A lone cysteine lay among the leucines and isoleucines of a largely helical site on RelE, a bacterial addiction module toxin and the target of this nanobody. The structures and outcomes reported here came from a structural model, and are plausible predictions that no experiment has checked.

Target sequence: MQIKKLADDYGVIAECSRILPEEYHSALIEAIAELEDNNNYITKDFPKTRLHKVTGIKWNVYRADIDKISGWRLHVKFGQDDQRIHLCQVVEGQNHDEVVKVIKRQKERFKKKDL

Starting nanobody: EVQLVESGGGLVKPGGSLRLSCAASGFRIILYHMAWFRQAPGKEREFVSAIGILGSTEYARSVKGRFTISRDNAKNSLYLQMNSLRAEDTAVYYCAASESLYIVTDPEKYAYWGQGTLVTVSS

Predicted starting complex, target first:
């Protein structure tokens, strides 16, 4: 299986440095490391991030936890052409909005790119 | 206000050692890959070493085996241990930070820079 690598074209890591509380910064590093570990895609075991598809939206959006208790998380997508995982959003732990609404605020990040 | 402040430069004989420090303020380095660059008189700024947010390291060929980069996220500081120093290592050394996920050697990819610390290797 080909190794997955992250891409951060939208500056999600920079946004995390501004809005993610410092106590979760190490957890973010651990989440990124898990998402880049090819063995986890082979075994389909993501104990830290609990990587899973977001339901209720037609786009292929995935959730990866930064911290399960606080609810801080990443929304990511798999690139069609590049074998990469694209960081698309960091979402606040106390965000009570419907997940579909949150995703659609930045929908350009999740849509398929035409070539 | 974002600042990177280098220290530890000075005059040293060939074969000697120096340890450079870079203290960051106004941001936390844990989410940044950090690098050292240097600039000798009359030359362009060149890559020396970098350390990524996941702990990977890269070294310029001319310093590999002699220099060691490290970071201390708790102290918000970056270090460069320079051993077996040579005259050609004489330069102003700069600390830099980038928001890239992966190490890059292009100085244009670095958003934050220090003012530099002078290292002189001379008999």
């Amino acid at each position: 299986m080909q190794i997955k690598k992250l891409a951060d074209d939208y500056g999600v890591i920079a946004e995390c440095s501004r809005i993610l509380p410092e106590e979760y910064h190490s957890a973010l590093i651990e989440a990124i490391a898990e998402l880049e570990d090819n063995n986890n895609y082979i075994t389909k075991d993501f104990p830290k991030t609990r990587l899973h598809k977001v339901t209720g939206i037609k786009w292929n959006v995935y959730r990866a936890d930064i911290d399960k208790i606080s609810g801080w998380r990443l929304h990511v997508k798999f690139g069609q052409d590049d074998q990469r995982i694209h960081l698309c959003q960091v979402v606040e732990g106390q965000n009570h909005d419907e997940v579909v609404k949150v995703i659609k605020r930045q929908k350009e990040r999740f849509k398929k790119k035409d070539l | 206000e974002v600042q990177l402040v280098e220290s530890g430069g000075g005059l040293v004989k060939p074969g000697g050692s120096l340890r450079l420090s870079c203290a960051a303020s106004g941001f936390r380095i844990i989410l940044y890959h950090m690098a050292w660059f240097r600039q000798a008189p009359g030359k362009e700024r060149e890559f020396v070493s970098a350390i990524g947010i996941l702990g990977s390291t890269e070294y310029a060929r001319s310093v590999k085996g002699r220099f060691t980069i490290s970071r201390d996220n708790a102290k918000n500081s970056l270090y460069l241990q320079m051993n077996s120093l040579r005259a050609e290592d004489t330069a102003v050394y700069y600390c830099a930070a980038s928001e890239s996920l992966y190490i890059v050697t292009d100085p244009e990819k670095y958003a934050y820079w220090g003012q530099g610390t002078l290292v002189t290797v001379s008999s």

Residues were numbered sequentially along each chain, not by an antibody scheme. At the start, the binder met the target through Arg28, Ile30 and Leu31 in CDR1, Ile53 and Leu54 in CDR2, and Glu99, Leu101 and Tyr102 in CDR3. Each mutant was built from, and compared with, the best design so far, called the incumbent.

## Mutant 1: Arg28Lys + Ile30Ser

In CDR1, binder Arg28 had formed a salt bridge with target Glu22, while Ile30 had rested against target His25 and Ile29. Predicted affinity fell sharply. The model found no reliable bound arrangement, so no new contacts could be read. Serine probably gave up useful nonpolar surface, although its effect could not be separated from that of lysine.

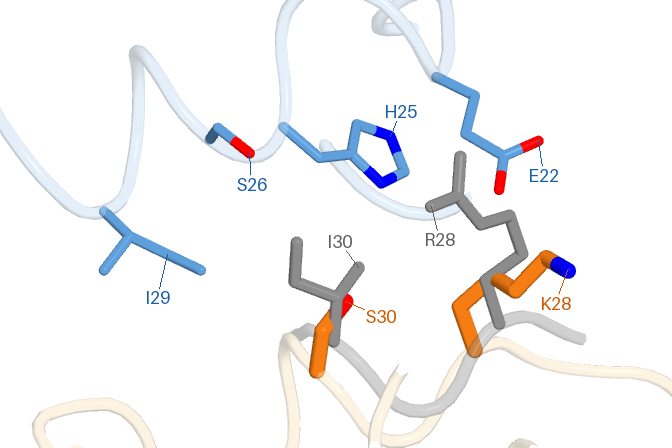
Ile30Ser + Arg28Lys near target Glu22, His25 and Ile29, with old side chains in gray, new ones in orange and target residues in blue. Throughout, dashed lines are the polar contacts of just the one model drawn; some don't hold up in repeat predictions, and the text doesn't count them.

## Mutant 2: Leu31Val

Binder Leu31 had nestled among target Cys16, Ser17, His25, Leu28 and Ile29. This single change was predicted to be severely damaging, and the nanobody could no longer be placed with confidence. Valine is also hydrophobic, but it is shorter and branches nearer the backbone, which suggested that this pocket required leucine's reach and shape.

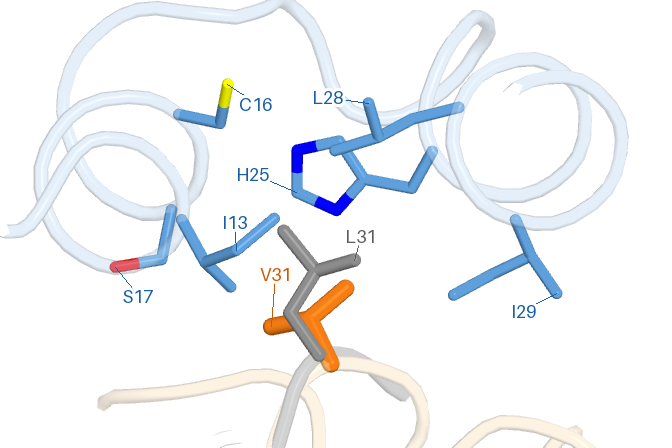
Leu31Val, overlaid on the incumbent's pose, among target Cys16, Ser17, His25, Leu28 and Ile29.

## Mutant 3: Leu31Phe + Glu99Leu

Binder Leu31 had occupied the pocket beside target Cys16, and Glu99 in CDR3 had touched target Ala14. The mutant was predicted to bind worse. Phe31 reached target Ile13 and kept Ser17, His25 and Leu28, but lost Cys16 and Ile29. Leu99 made no lasting contact, and binder Arg28 stopped packing against target Glu22. The ring may have fitted poorly and shifted CDR1, though either change could have contributed.

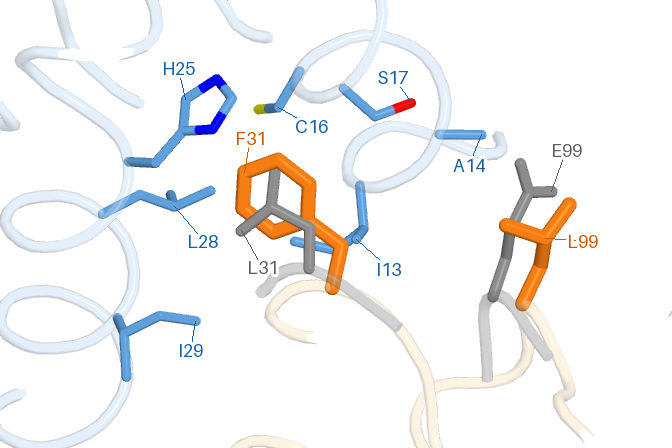
Leu31Phe + Glu99Leu with target Ile13, Ala14, Cys16, His25 and Ile29.

## Mutant 4: Arg28Lys + Leu31Val

These CDR1 changes replaced the arginine paired with target Glu22 and the leucine lodged between target Cys16 and Ile29. Together they were predicted to destabilize the complex greatly. No dependable pose emerged. Valine alone had done likewise, so the result said little about lysine except that it offered no rescue.

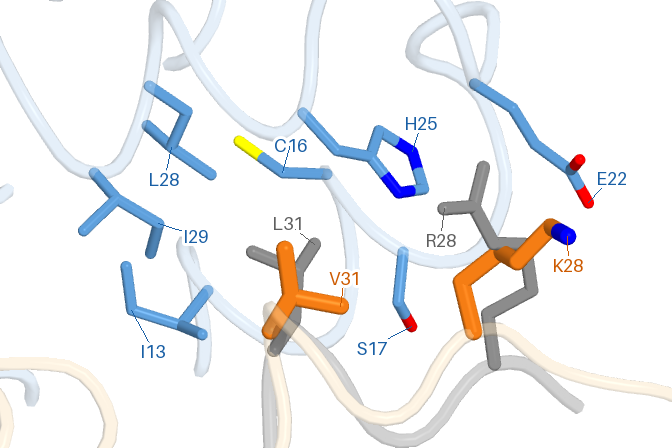
Leu31Val + Arg28Lys beside target Cys16, Glu22, His25 and Ile29.

## Mutant 5: Leu31Asn + Tyr102Lys

Binder Leu31 had filled its largely nonpolar pocket. Tyr102 in CDR3 had leaned on target Glu36, hydrogen bonding to it and to the backbone of target Leu6. A steep fall in predicted affinity followed, and the binding geometry became uncertain. Burying a polar amide and removing the tyrosine's bonds were both plausible costs.

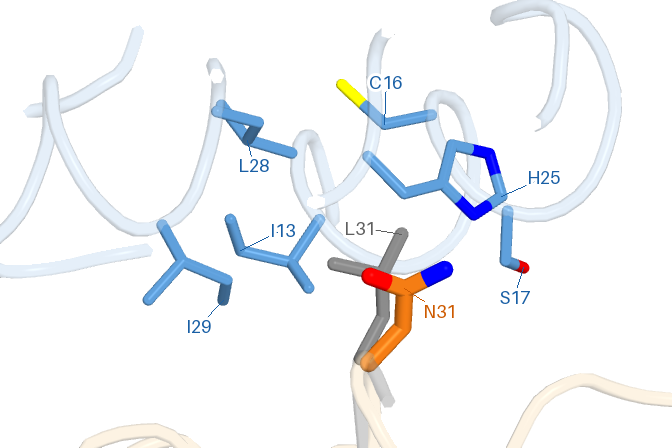
Leu31Asn, superimposed on the incumbent's pose, with target Cys16, His25, Leu28 and Ile29.

## Mutant 6: Arg28His + Tyr102Ile

Binder Arg28 had paired with target Glu22, and Tyr102 had engaged target Leu6 and Glu36. The changes were predicted to impair binding. His28 still lay against Glu22, with a hydrogen bond replacing the salt bridge, while Ile102 only grazed target Arg84. Weaker polar interactions in either loop could have accounted for the decline.

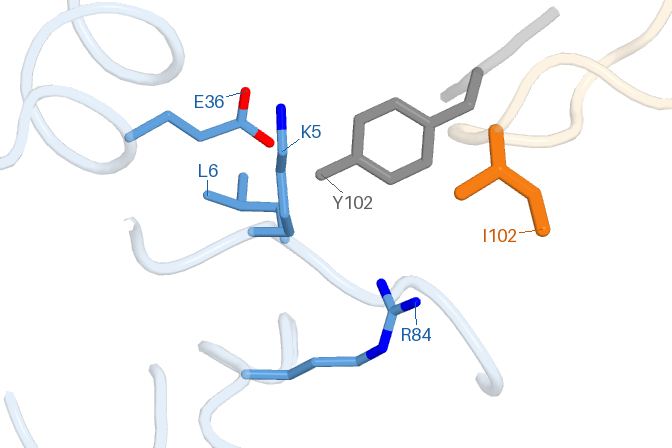
Tyr102Ile near target Lys5, Leu6, Glu36 and Arg84.

## Mutant 7: Ile30Lys + Tyr102Lys

Lysines replaced binder Ile30, which had covered target His25 and Ile29, and Tyr102, which had bonded to target Leu6 and Glu36. This mutant was predicted to bind far worse. It had no trustworthy placement on the target. Flexible, charged chains were probably poor substitutes for the original packing surfaces, even with a glutamate nearby.

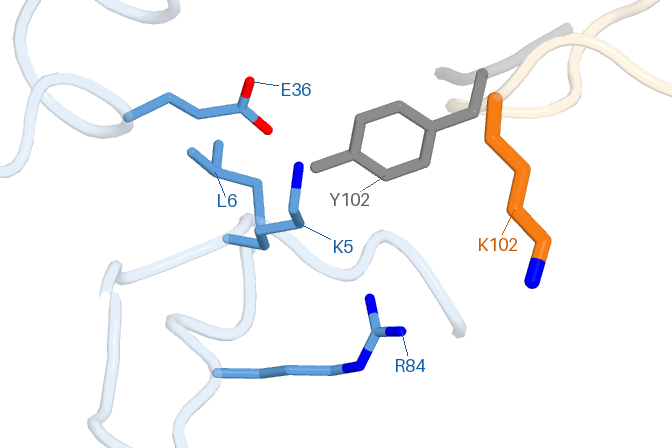
Tyr102Lys, laid onto the incumbent's pose, near target Leu6, Glu36 and Arg84.

## Mutant 8: Ile30Met + Leu31Gln

Binder Ile30 and Leu31 had shared target His25 and Ile29, with Leu31 also reaching Cys16, Ser17 and Leu28. Replacing both was predicted to be highly damaging, and the starting design remained the incumbent. The model did not settle on a complex. Glutamine's polar end likely suited the pocket poorly, while methionine's own effect stayed unknown.

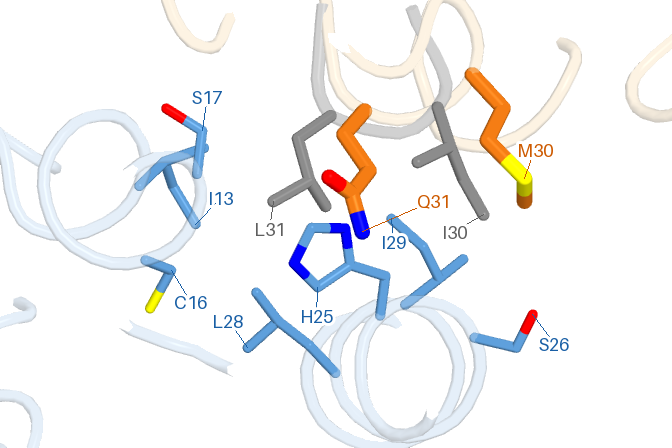
Leu31Gln + Ile30Met, overlaid on the incumbent's pose, with target Cys16, His25, Leu28 and Ile29.

## Mutant 9: Arg28Pro + Ser56Arg

Binder Arg28 had held the salt bridge to target Glu22, whereas Ser56 in CDR2 had made no consistent contact. Predicted affinity rose, and the mutant became the incumbent. Pro28 settled against target Ser17 and His25, and Arg56 formed a salt bridge with target Glu36. The new charge pair may have offset the lost one, and proline may have stiffened CDR1, but neither change was tested alone.

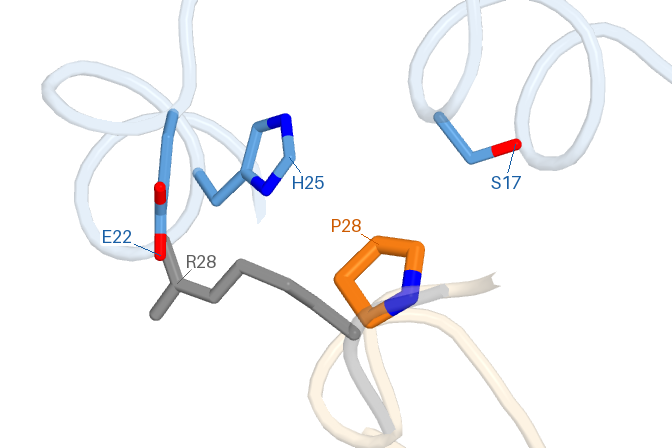
Arg28Pro with target Ser17, Glu22 and His25.

## Mutant 10: Pro28Ala + Leu54Tyr

Binder Pro28 had touched target Ser17 and His25, and Leu54 in CDR2 had lain across target Ile32, Ala33 and Glu36. The pair was predicted to destabilize the complex severely. No convincing pose remained. Tyrosine may have been too bulky against the helix, or alanine may have loosened CDR1.

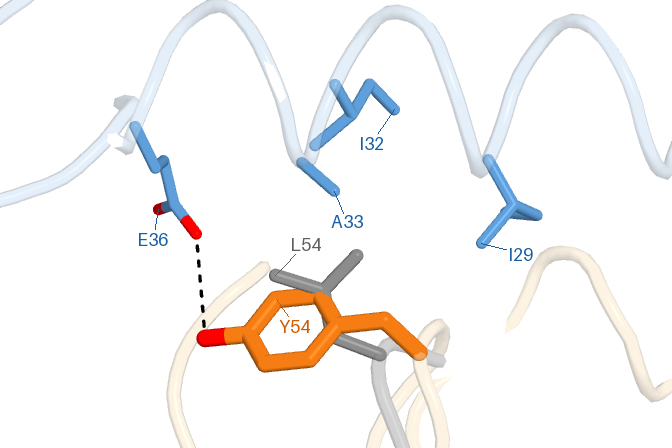
Leu54Tyr beside target Ile29, Ile32, Ala33 and Glu36.

## Mutant 11: Ile53Val + Tyr102Pro

In CDR2, binder Ile53 had pressed on target Ile29. In CDR3, Tyr102 had packed against and hydrogen bonded to target Leu6 and Glu36. Predicted affinity fell a long way, leaving no reliable interface to inspect. Trimming contacts from both loops at once may have removed too much support.

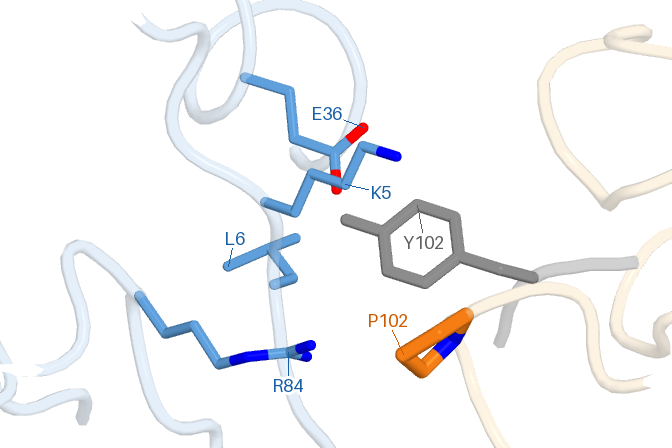
Tyr102Pro near target Lys5, Leu6, Glu36 and Arg84.

## Mutant 12: Leu101Tyr

In the incumbent, binder Leu101 of CDR3 had contacted target Leu6 and Ala7. The change was predicted to improve binding and was carried forward. Tyr101 kept Leu6, extended to target Ile13, Ile32 and Glu36, and hydrogen bonded to that glutamate. Binder Leu54 and Tyr102 no longer packed against Glu36. The gain belonged to this one change, probably because the ring covered nonpolar surface while its hydroxyl found a polar partner.

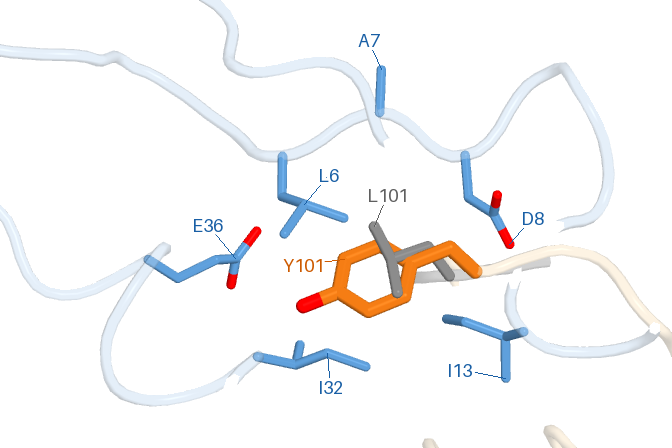
Leu101Tyr among target Leu6, Ala7, Ile13, Ile32 and Glu36.

## Mutant 13: Leu31Tyr

Binder Leu31 had remained among target Cys16, Ser17, His25, Leu28 and Ile29. With tyrosine there, the nanobody was predicted to bind much worse. Its position on the target became uncertain. In line with the phenylalanine mutant, the pocket seemed ill-shaped for an aromatic ring.

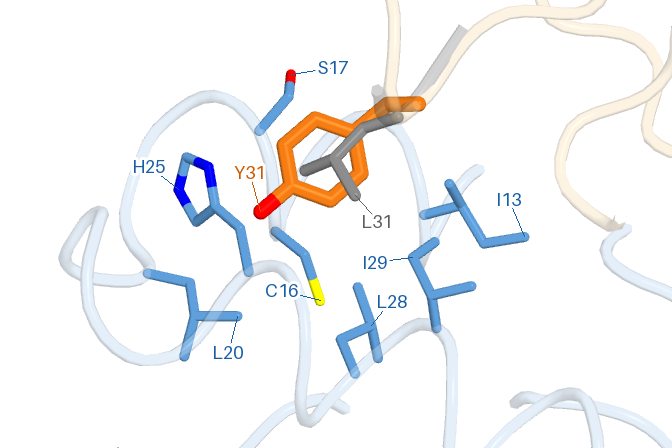
Leu31Tyr with target Cys16, Leu20, His25, Leu28 and Ile29.

## Mutant 14: Leu31Asp

Aspartate replaced the same binder leucine, in the pocket lined by target Cys16, Leu28 and Ile29. This was predicted to impair binding drastically. The model offered no credible bound structure. A short, charged side chain would likely have underfilled the pocket and paid heavily for shedding its water.

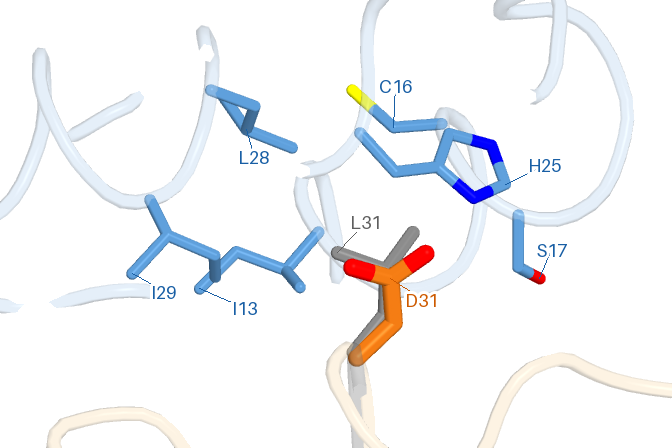
Leu31Asp, superimposed on the incumbent's pose, among target Cys16, His25, Leu28 and Ile29.

## Mutant 15: Pro28Arg + His33Leu

In CDR1, binder Pro28 had rested on target Ser17 and His25, while His33 had lacked a steady target partner. The combination was predicted to be advantageous and became the incumbent.

The restored Arg28 lay against target Glu22 without its earlier salt bridge, and Leu33 made no regular contact. Binder Tyr32 lost a hydrogen bond to target Ser17, and Tyr101 traded packing on target Glu36 for Asp8. Binder Tyr102 picked up target Ala7 and moved its hydrogen bond from the backbone of Leu6 to that of Asp8. These mixed shifts did not clearly explain the gain.

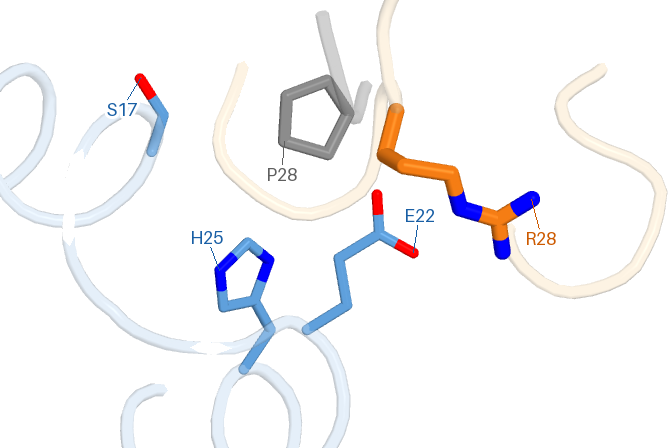
Pro28Arg with target Ser17, Glu22 and His25.

## Mutant 16: Tyr102Pro + Ala111Ile

Binder Tyr102 had lain along target Ala7 and Asp8, hydrogen bonding to the Asp8 backbone and to Asp9. Ala111, also in CDR3, had made no persistent contact. The changes were predicted to stabilize the complex, and both were kept.

Neither new residue steadily touched the target, but binder Tyr101 shifted its packing from target Asp8 back to Glu36. The contacts left the gain largely unexplained, and a change in loop shape was one possibility. Tyr102Pro had also appeared in mutant 11, so the opposite outcomes may have reflected its companion changes or the intervening ones, including Leu101Tyr.

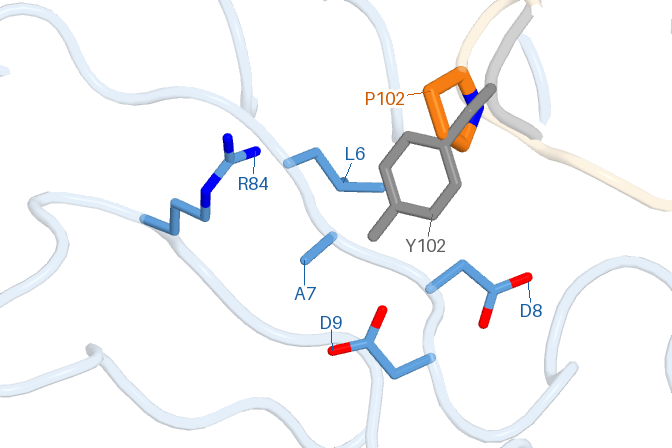
Tyr102Pro near target Leu6, Ala7, Asp8, Asp9 and Arg84.

## The final design

Mutant 16 was the best overall and was predicted to bind far better than the start. It differed by His33Leu + Ser56Arg + Leu101Tyr + Tyr102Pro + Ala111Ile, and its interface was modelled with confidence.

Final nanobody: EVQLVESGGGLVKPGGSLRLSCAASGFRIILYLMAWFRQAPGKEREFVSAIGILGRTEYARSVKGRFTISRDNAKNSLYLQMNSLRAEDTAVYYCAASESYPIVTDPEKYIYWGQGTLVTVSS

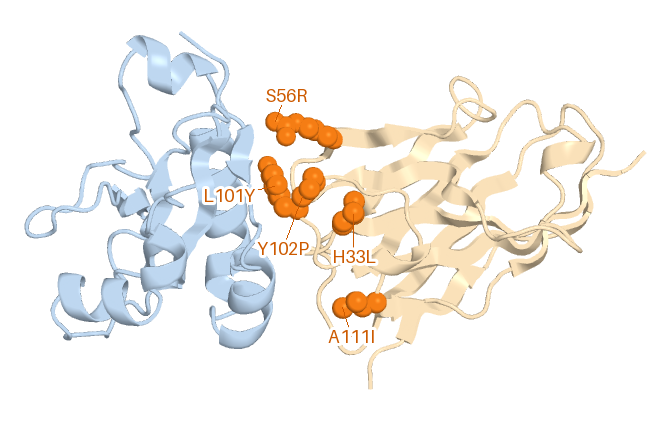
The final complex, with the target in pale blue, the binder in pale orange and side chains that differ from the start as orange spheres.

## What the target wanted

The predictions favored a closely fitted aliphatic core against the target's helices. Binder position 31 called for leucine: valine, tyrosine and aspartate each sharply lowered predicted affinity alone, and no mutant carrying phenylalanine, asparagine or glutamine there was kept. Binder Ile30, Ile53 and Leu54 extended this core over target Ile13, His25, Ile29, Ile32 and Ala33, although the case for keeping them rested on paired changes. Binder Glu99 retained its contact with target Ala14.

Around the core, the predictions favored partners for the target's glutamates. The clearest was tyrosine at binder position 101, which combined hydrophobic packing with a hydrogen bond to target Glu36. Binder Arg56 paired with that same glutamate and Arg28 lay against target Glu22, though neither was assessed alone. Binder Leu33, Pro102 and Ile111 helped indirectly, if at all.

The predictions argued against shrinking, enlarging or adding polarity to the core, above all at binder position 31. Giving up Tyr102 was favored only in a design that already had Tyr101 in place.